# A nanobody against an arsenate reductase-related protein from Alicyclobacillus

The nanobody covered a largely acidic surface of the target, an arsenate reductase-related protein from Alicyclobacillus. A helix with several small or nonpolar side chains ran through the site, bordered by carboxylates from neighbouring helices, a loop and a strand.

Target sequence: MYSLYHLYGYRRCSTCRNAQAFLERLGADVSFHDIVEHPPDVATLHTWLEAVGGDIRSLVNTRGEVYRRRGLKEVAWPVDTWLEEMHRDGKLIRRPVLVTPSERVIVGFDEAAYRDAVAEEQAP

Starting nanobody: EVQLVESGGGVVQPGGSLRLSCAASGSTSSIKLMAWYRQAPGKQRELVALIFSSGKTHSADSVKGRFTISRVNAKDTVYLQMNSLRPEDTALYYCYMLIKEDGRYRRYWGQGTLVTVSS

Predicted complex (target, then binder):
Amino acid sequence: MYSLYHLYGYRRCSTCRNAQAFLERLGADVSFHDIVEHPPDVATLHTWLEAVGGDIRSLVNTRGEVYRRRGLKEVAWPVDTWLEEMHRDGKLIRRPVLVTPSERVIVGFDEAAYRDAVAEEQAP
Amino acid sequence: EVQLVESGGGVVQPGGSLRLSCAASGSTSSIKLMAWYRQAPGKQRELVALIFSSGKTHSADSVKGRFTISRVNAKDTVYLQMNSLRPEDTALYYCYMLIKEDGRYRRYWGQGTLVTVSS
């Protein structure tokens, strides 16, 4: 059985494609999940939020067109509302999100973090 | 080491009620999230309801007003009260918990409890 990495992103996002290619060059077996076609459920998003330290802003795509068009800089939503809105529209989710076989969560494409994560999974 | 034990499933007529329960055994760590998922034959597993650590709840639109999730923190137990059951609620219901252990978050799933709604 292969140790499977899960990469969540948007297939039209070049950073997401670069992240997948980078992982594959490191020898990782990657399953890609399109967050616009199949937005993660609220429990999954909450799981990611806890894994990255609980700051909702680390999961929000604040540079995206949906965020700007909806004026979301001005809202003061509680965390549960943010998670519900991300499930309704995956374009609000910062991408890519890597979930390793040991369930480490890395938001954004960071080559050093990816190298460290793959090395950690290969350690005896 | 941590095991989730569901109970409360069964066969019920449309319009009936069931209460599911799920307890975490062997856990000495902080439970961050409790939820119920379900999977009907031939369908993808879907979130039914979750309860945040704040006590706030979220339910799928298909069950809002009919299902209520709750927890008893001292017992590491989550419940799903299911009212006004319909044939489309027939599914295997899974307990899910996110638990912080040794500085890491681990996802735990129960084995499932079957709910059948039939006339």

All structures and changes in binding described here came from computation, and none from experiment. Residues are numbered sequentially along each chain, without an antibody numbering scheme.

The target's central helix presented Val42, Ala43, His46, Thr47, Glu50 and Ala51, with Asp41 just before it. Asp80 and Glu84 lay on one flank, facing the nanobody's CDR2 loop, and Glu103 and Glu120 on the other, facing CDR3. Every swap was made in the nanobody, and each mutant was compared with its parent, the best design up to that point.

## The central helix and its borders

Lys32Trp + Arg106Ser was predicted to bind far worse, and the model could not place it reliably on the target. In the parent, Lys32 of CDR1 only grazed the target's His46, and Arg106 of CDR3 only grazed Glu103. Such slight contacts did not explain the loss, although removing positive charge near an acidic surface may have contributed.

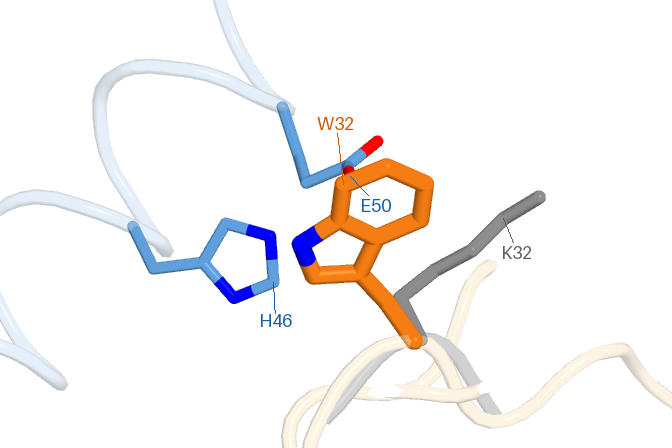
Lys32Trp laid onto the parent's pose near the target's His46 and Glu50, with the old side chain gray, the new one orange and target residues blue. Only one of the repeated predictions is pictured each time, with dashes for its possible hydrogen bonds; the text goes by what most predictions agree on, which may be fewer bonds.

Leu50Phe + Tyr105Pro also had far worse predicted binding, with no dependable pose. The nanobody's Leu50 had rested on the target's Val42 and Ala43, while Tyr105 lay against Glu50 and Ala51 and hydrogen-bonded to Glu50. Phenylalanine might have crowded the first site, and proline both removed the ring at the second and constrained the CDR3 backbone. Either could have been responsible.

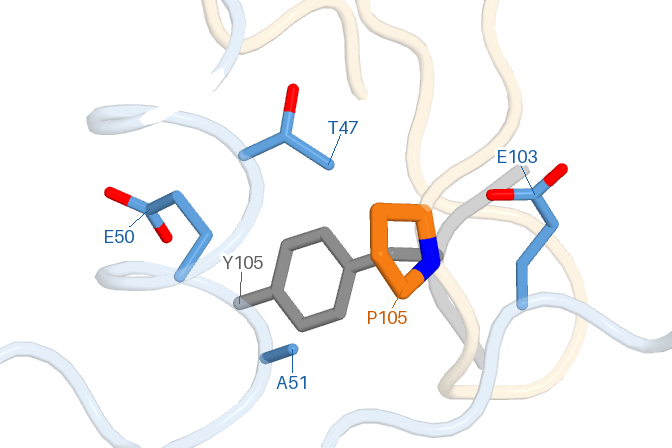
Tyr105Pro with the target's Thr47, Glu50, Ala51 and Glu103.

For Leu50Trp + Arg104Leu, the prediction was much worse binding and an uncertain position on the target. Tryptophan put a bulky double ring where leucine had fitted against the target's Val42 and Ala43. The accompanying swap removed the charge that had let Arg104 form a salt bridge with the target's Glu120, so crowding and lost attraction could not be separated.

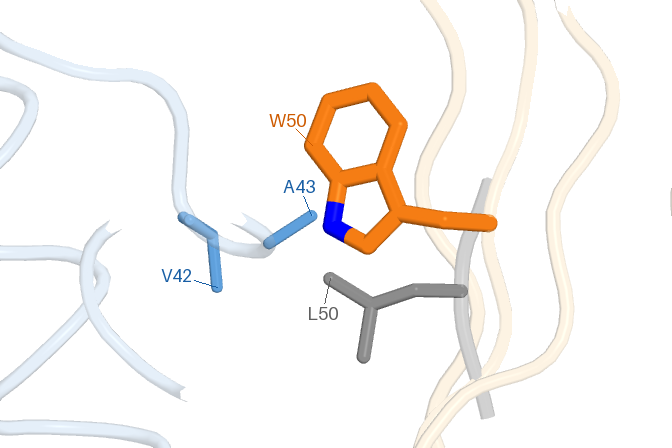
Leu50Trp beside the target's Val42 and Ala43.

His58Asn alone was predicted to bind far worse and yielded no reliable complex. In CDR2, His58 had touched the target's Val42 and Glu84 and made a hydrogen bond to the latter. Asparagine can also form hydrogen bonds, but it is smaller and has no ring, which suggested that the shape or reach of histidine mattered here.

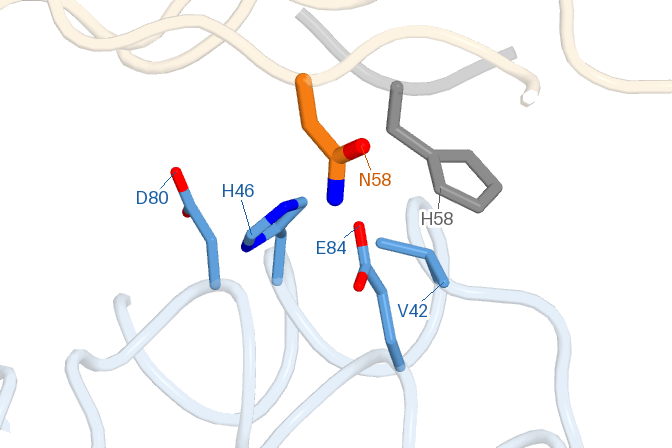
His58Asn among the target's Val42, His46, Asp80 and Glu84.

Leu33Thr + Ala35Gln gave far worse predicted binding, again without a settled pose. Leu33 in CDR1 had covered the target's Ala43 and His46, and threonine offered a shorter, more polar replacement. Ala35 had no consistent contact with the target, but a longer glutamine there could have disturbed nearby nanobody side chains.

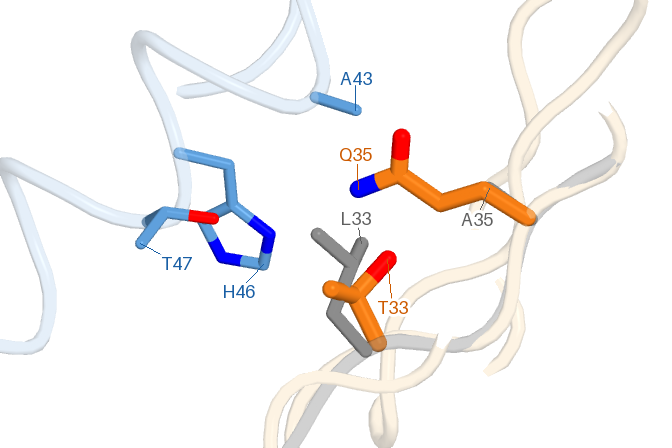
Leu33Thr + Ala35Gln laid onto the parent's pose, with the target's Ala43, His46 and Thr47.

## CDR2 and CDR3 on either side of the helix

The Phe52Leu + Tyr105Lys mutant was expected to bind much worse, and its pose was unresolved. The swaps removed an aromatic ring from each side of the interface: Phe52 had contacted the target's His46, Asp80 and Leu83, and Tyr105 had covered Glu50 and Ala51. Lysine could in principle pair with Glu50, but it lacks a flat face to lay against the helix.

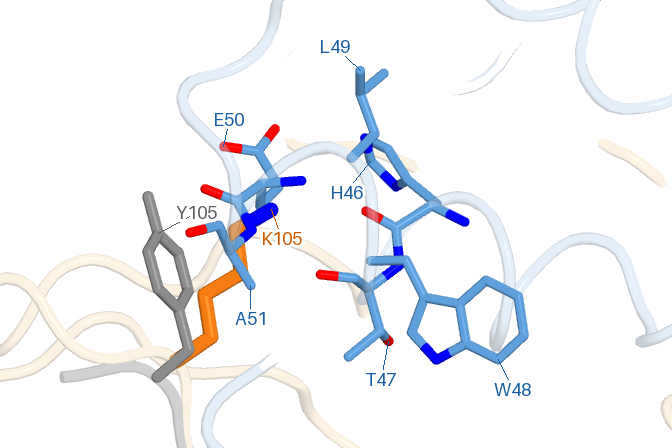
Tyr105Lys laid onto the parent's pose beside the target helix from His46 to Ala51.

Lys56Gly + Tyr105Arg was likewise predicted to bind far worse and could not be positioned with confidence. Glycine removed the salt bridge from Lys56 to the target's Asp80, while arginine replaced the ring over Glu50 and Ala51. A positive side chain at position 105 had again accompanied a loss, hinting that charge was a poor substitute for the ring, though neither mutant isolated that swap.

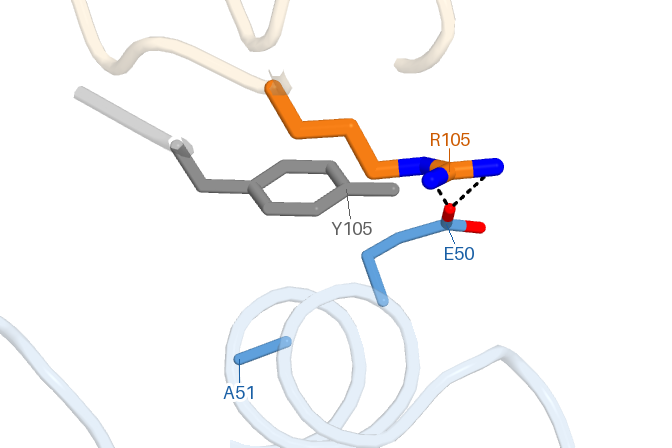
Tyr105Arg next to the target's Glu50 and Ala51.

With Lys56Thr + Leu98Glu, predicted binding was far worse and no trustworthy pose emerged. Threonine could not keep the salt bridge to the target's Asp80. In CDR3, glutamate replaced a leucine that had lain against Thr47 and Glu50, so repulsion from the target's Glu50 was a plausible cause, though it was not tested separately.

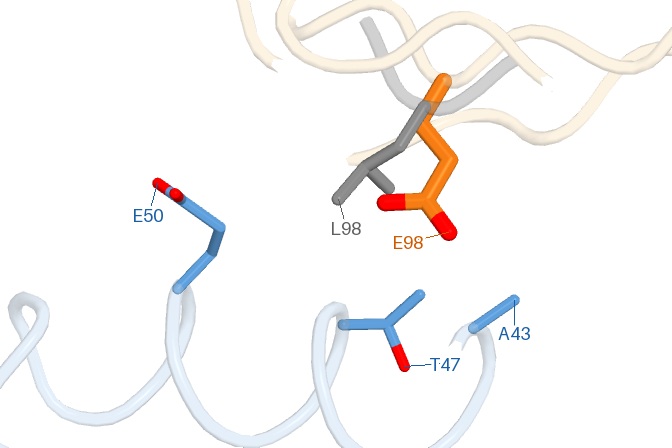
Leu98Glu with the target's Ala43, Thr47 and Glu50.

## CDR3 between Thr47 and Glu103

Leu98Tyr was predicted to bind far better and became the new parent. Tyrosine contacted the same target residues as leucine, Thr47 and Glu50, and its broad ring and polar tip may have suited this partly polar stretch of helix better. Elsewhere, the nanobody's Lys64 no longer sat close to the target's like-charged Arg88. The gain came despite the loss of the Tyr96 hydrogen bond to the target's Thr47 and of the Tyr37 contact with Ala43.

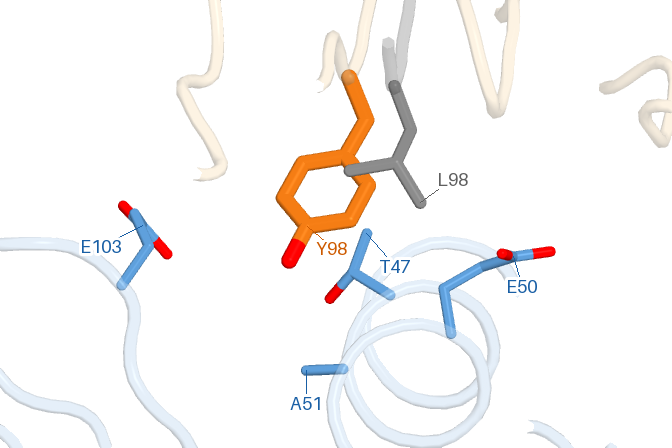
Leu98Tyr with the target's Thr47, Glu50, Ala51 and Glu103.

On that background, Tyr105Phe + Arg107Thr was predicted to bind better, and both swaps were carried forward. Phe105 gave up a hydrogen bond to the backbone of the target's Glu50 but kept the ring against Glu50 and Ala51. Thr107 exchanged arginine's salt bridge to the target's Glu103 for hydrogen bonds to the same residue, through both its backbone and its side chain. These short-range bonds may have held CDR3 more precisely than a long, flexible arginine, but the gain belonged to the pair.

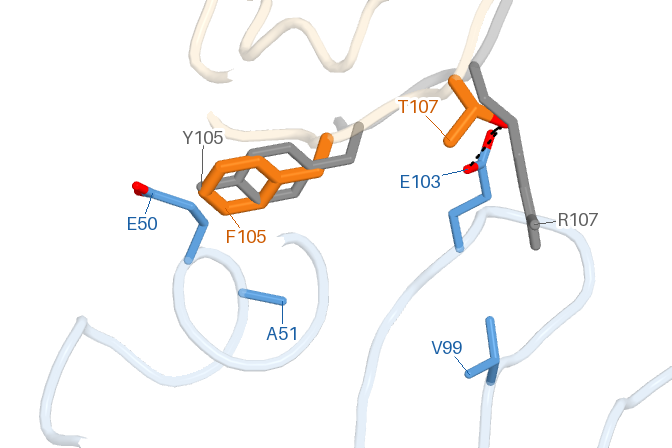
Tyr105Phe + Arg107Thr near the target's Glu50, Ala51, Val99 and Glu103.

Tyr98Arg had far worse predicted binding and was discarded. In this parent, Tyr98 hydrogen-bonded to the backbone of the target's Thr47 and lay against Thr47 and Glu50. Arginine still touched Thr47 and formed salt bridges with Glu50 and Glu103, but the backbone bond disappeared. So did the contacts of the nanobody's Lys32 with Glu50 and Phe105 with Ala51, along with the Thr107 backbone bond to Glu103. Tyr96 gained a contact with the target's Ala43, while Lys64 returned to the vicinity of Arg88. The new charge pairs apparently came at the expense of the surrounding fit.

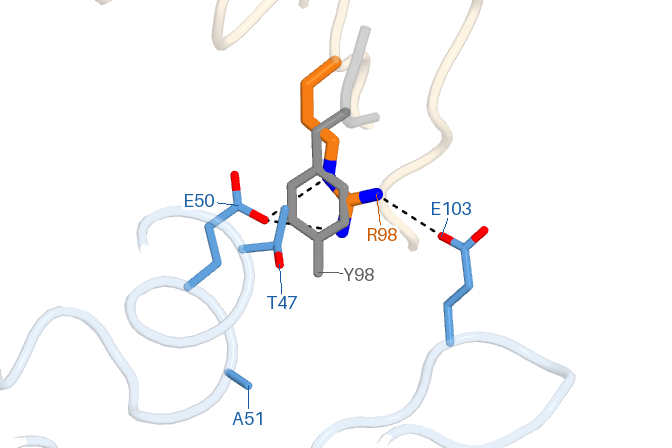
Tyr98Arg among the target's Thr47, Glu50, Ala51 and Glu103.

## The Val42 patch and the Asp80 flank

Predicted binding was better for Phe52Leu + Lys56Arg, which became the parent. Leu52 kept the contact with the target's His46 but no longer reached Asp80 or Leu83. Arg56 preserved the salt bridge to Asp80 without lying against it as lysine had. The shrinking set of contacts did not explain the gain. However, leucine was evidently tolerated at position 52 here, which pointed to Tyr105Lys as the likelier problem in their earlier pairing.

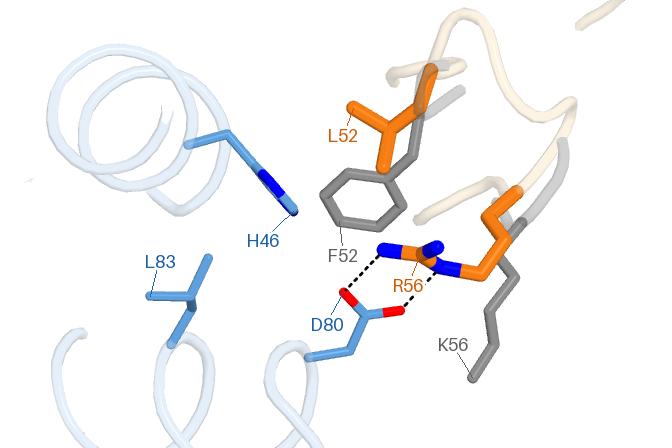
Phe52Leu + Lys56Arg with the target's His46, Asp80 and Leu83.

Leu50Asp + Tyr98Ala was predicted to bind far worse, with no credible placement on the target. The nanobody's Leu50 had covered Val42, Ala43 and His46, a mostly nonpolar patch where a carboxylate would be costly to bury. Alanine at position 98 removed both the ring and the hydrogen bond to the target's Thr47 backbone. Each swap could plausibly have undermined the hold on the helix.

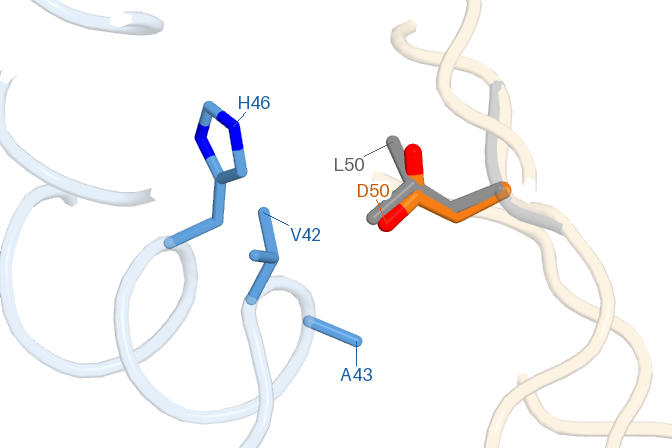
Leu50Asp laid onto the parent's pose beside the target's Val42, Ala43 and His46.

Arg56Gly left predicted binding about the same, and the parent was retained. The salt bridge to the target's Asp80 vanished, and glycine made no steady contact in its place. That bridge therefore seemed to contribute little in this design, perhaps because water competes well for charges at the rim of an interface. The result also cast suspicion on the partner swaps in the earlier Lys56Gly and Lys56Thr mutants.

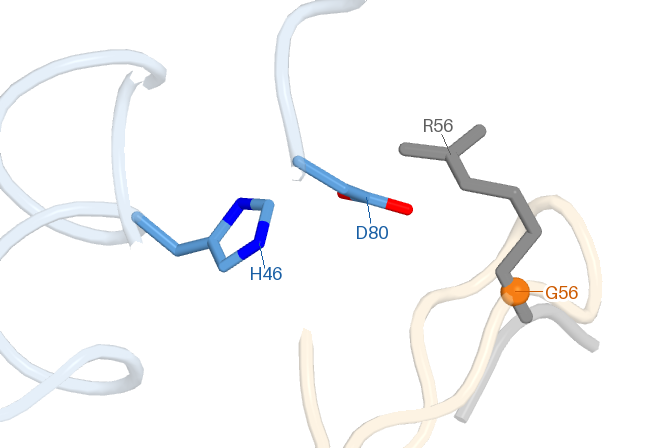
Arg56Gly near the target's His46 and Asp80.

## Aromatic and aliphatic contacts along the helix

Phe105Tyr + Arg106Lys was predicted to bind about as well as the parent and was not adopted. Tyr105 regained a hydrogen bond to the target's Glu50 while still covering Glu50 and Ala51. Lys106 rested against Glu103, which arginine had only brushed. These additions brought no clear benefit, consistent with the ring at position 105 mattering more than its hydroxyl.

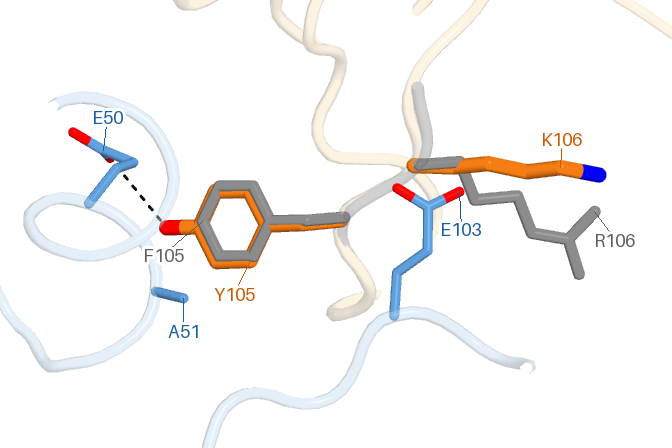
Phe105Tyr + Arg106Lys with the target's Glu50, Ala51 and Glu103.

For Leu50Ala + Arg56Lys, the model predicted far worse binding in a different pose. The nanobody's position 50 left Val42, Ala43 and His46 and touched the target's Pro78, while Lys56 met Glu74 instead of Asp80. Lysine had occupied position 56 in earlier parents, and even glycine was tolerated there. The shortened side chain at position 50 was thus the more likely cause.

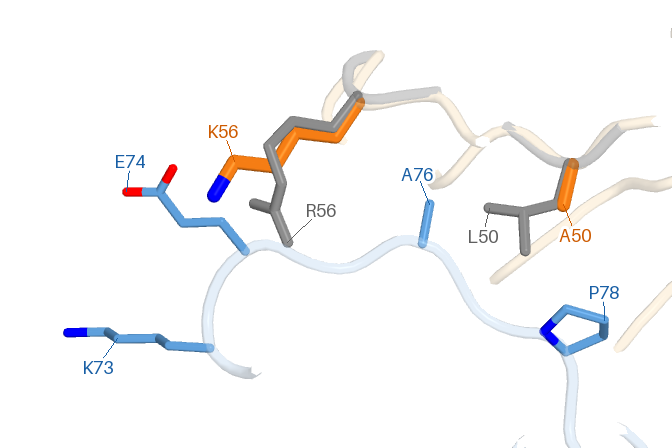
Leu50Ala + Arg56Lys, with the parent laid onto the new pose beside the target's Lys73, Glu74, Ala76 and Pro78.

Arg56Glu + Tyr98Phe was also predicted to bind far worse, and its pose shifted. Glu56 made no stable contact and brought a negative charge to the position that had faced the target's Asp80. Phe98 still touched Thr47 but lost both the hydrogen bond to its backbone and the contact with Glu50. Repulsion, the missing hydroxyl or both could have accounted for the result.

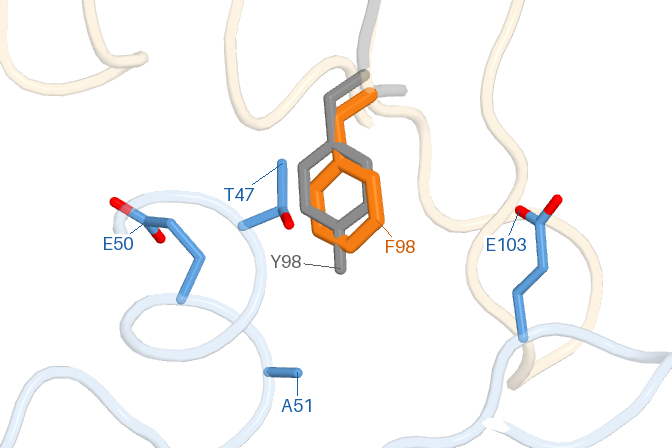
Tyr98Phe with the target's Thr47, Glu50, Ala51 and Glu103.

## The complete interface

The best design carried Phe52Leu + Lys56Arg + Leu98Tyr + Tyr105Phe + Arg107Thr. It was predicted to bind far better than the starting nanobody, and its interface was modelled with confidence.

Final nanobody: EVQLVESGGGVVQPGGSLRLSCAASGSTSSIKLMAWYRQAPGKQRELVALILSSGRTHSADSVKGRFTISRVNAKDTVYLQMNSLRPEDTALYYCYMYIKEDGRFRTYWGQGTLVTVSS

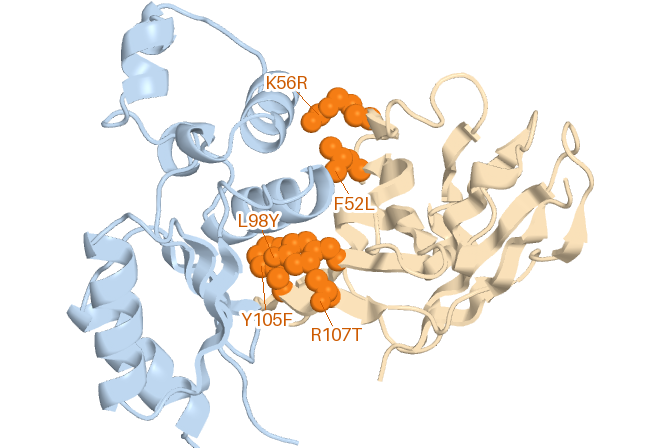
The final complex, with the target pale blue, the nanobody pale orange and the side chains that differ from the start as orange spheres.

The predictions favored a binder that fitted closely along the target's central helix. The nanobody's Leu33, Leu47, Leu50 and Leu52 together covered the patch around Val42, Ala43 and His46, with Tyr37 hydrogen-bonded to Asp41 and His58 against Val42. Position 50 appeared to need a medium-sized nonpolar side chain, although its larger, smaller and acidic replacements all came with a second swap. Histidine was strongly preferred to asparagine at position 58.

Further along the helix, the clearest preference was for tyrosine at position 98, lying against the target's Thr47 and Glu50 and bonding to the Thr47 backbone. Position 105 favored an aromatic ring over Glu50 and Ala51, from either phenylalanine or tyrosine. On the flanks, Thr107 hydrogen-bonded to the target's Glu103 and Arg104 paired with Glu120, though neither was tested alone, while the salt bridge from position 56 to Asp80 appeared dispensable.

The predictions argued against placing acidic side chains near this target's carboxylates or on its nonpolar patch, and against trading the CDR3 rings for positive charges. Despite the acidic surface, they favored close nonpolar and aromatic contact with well-placed hydrogen bonds over additional salt bridges.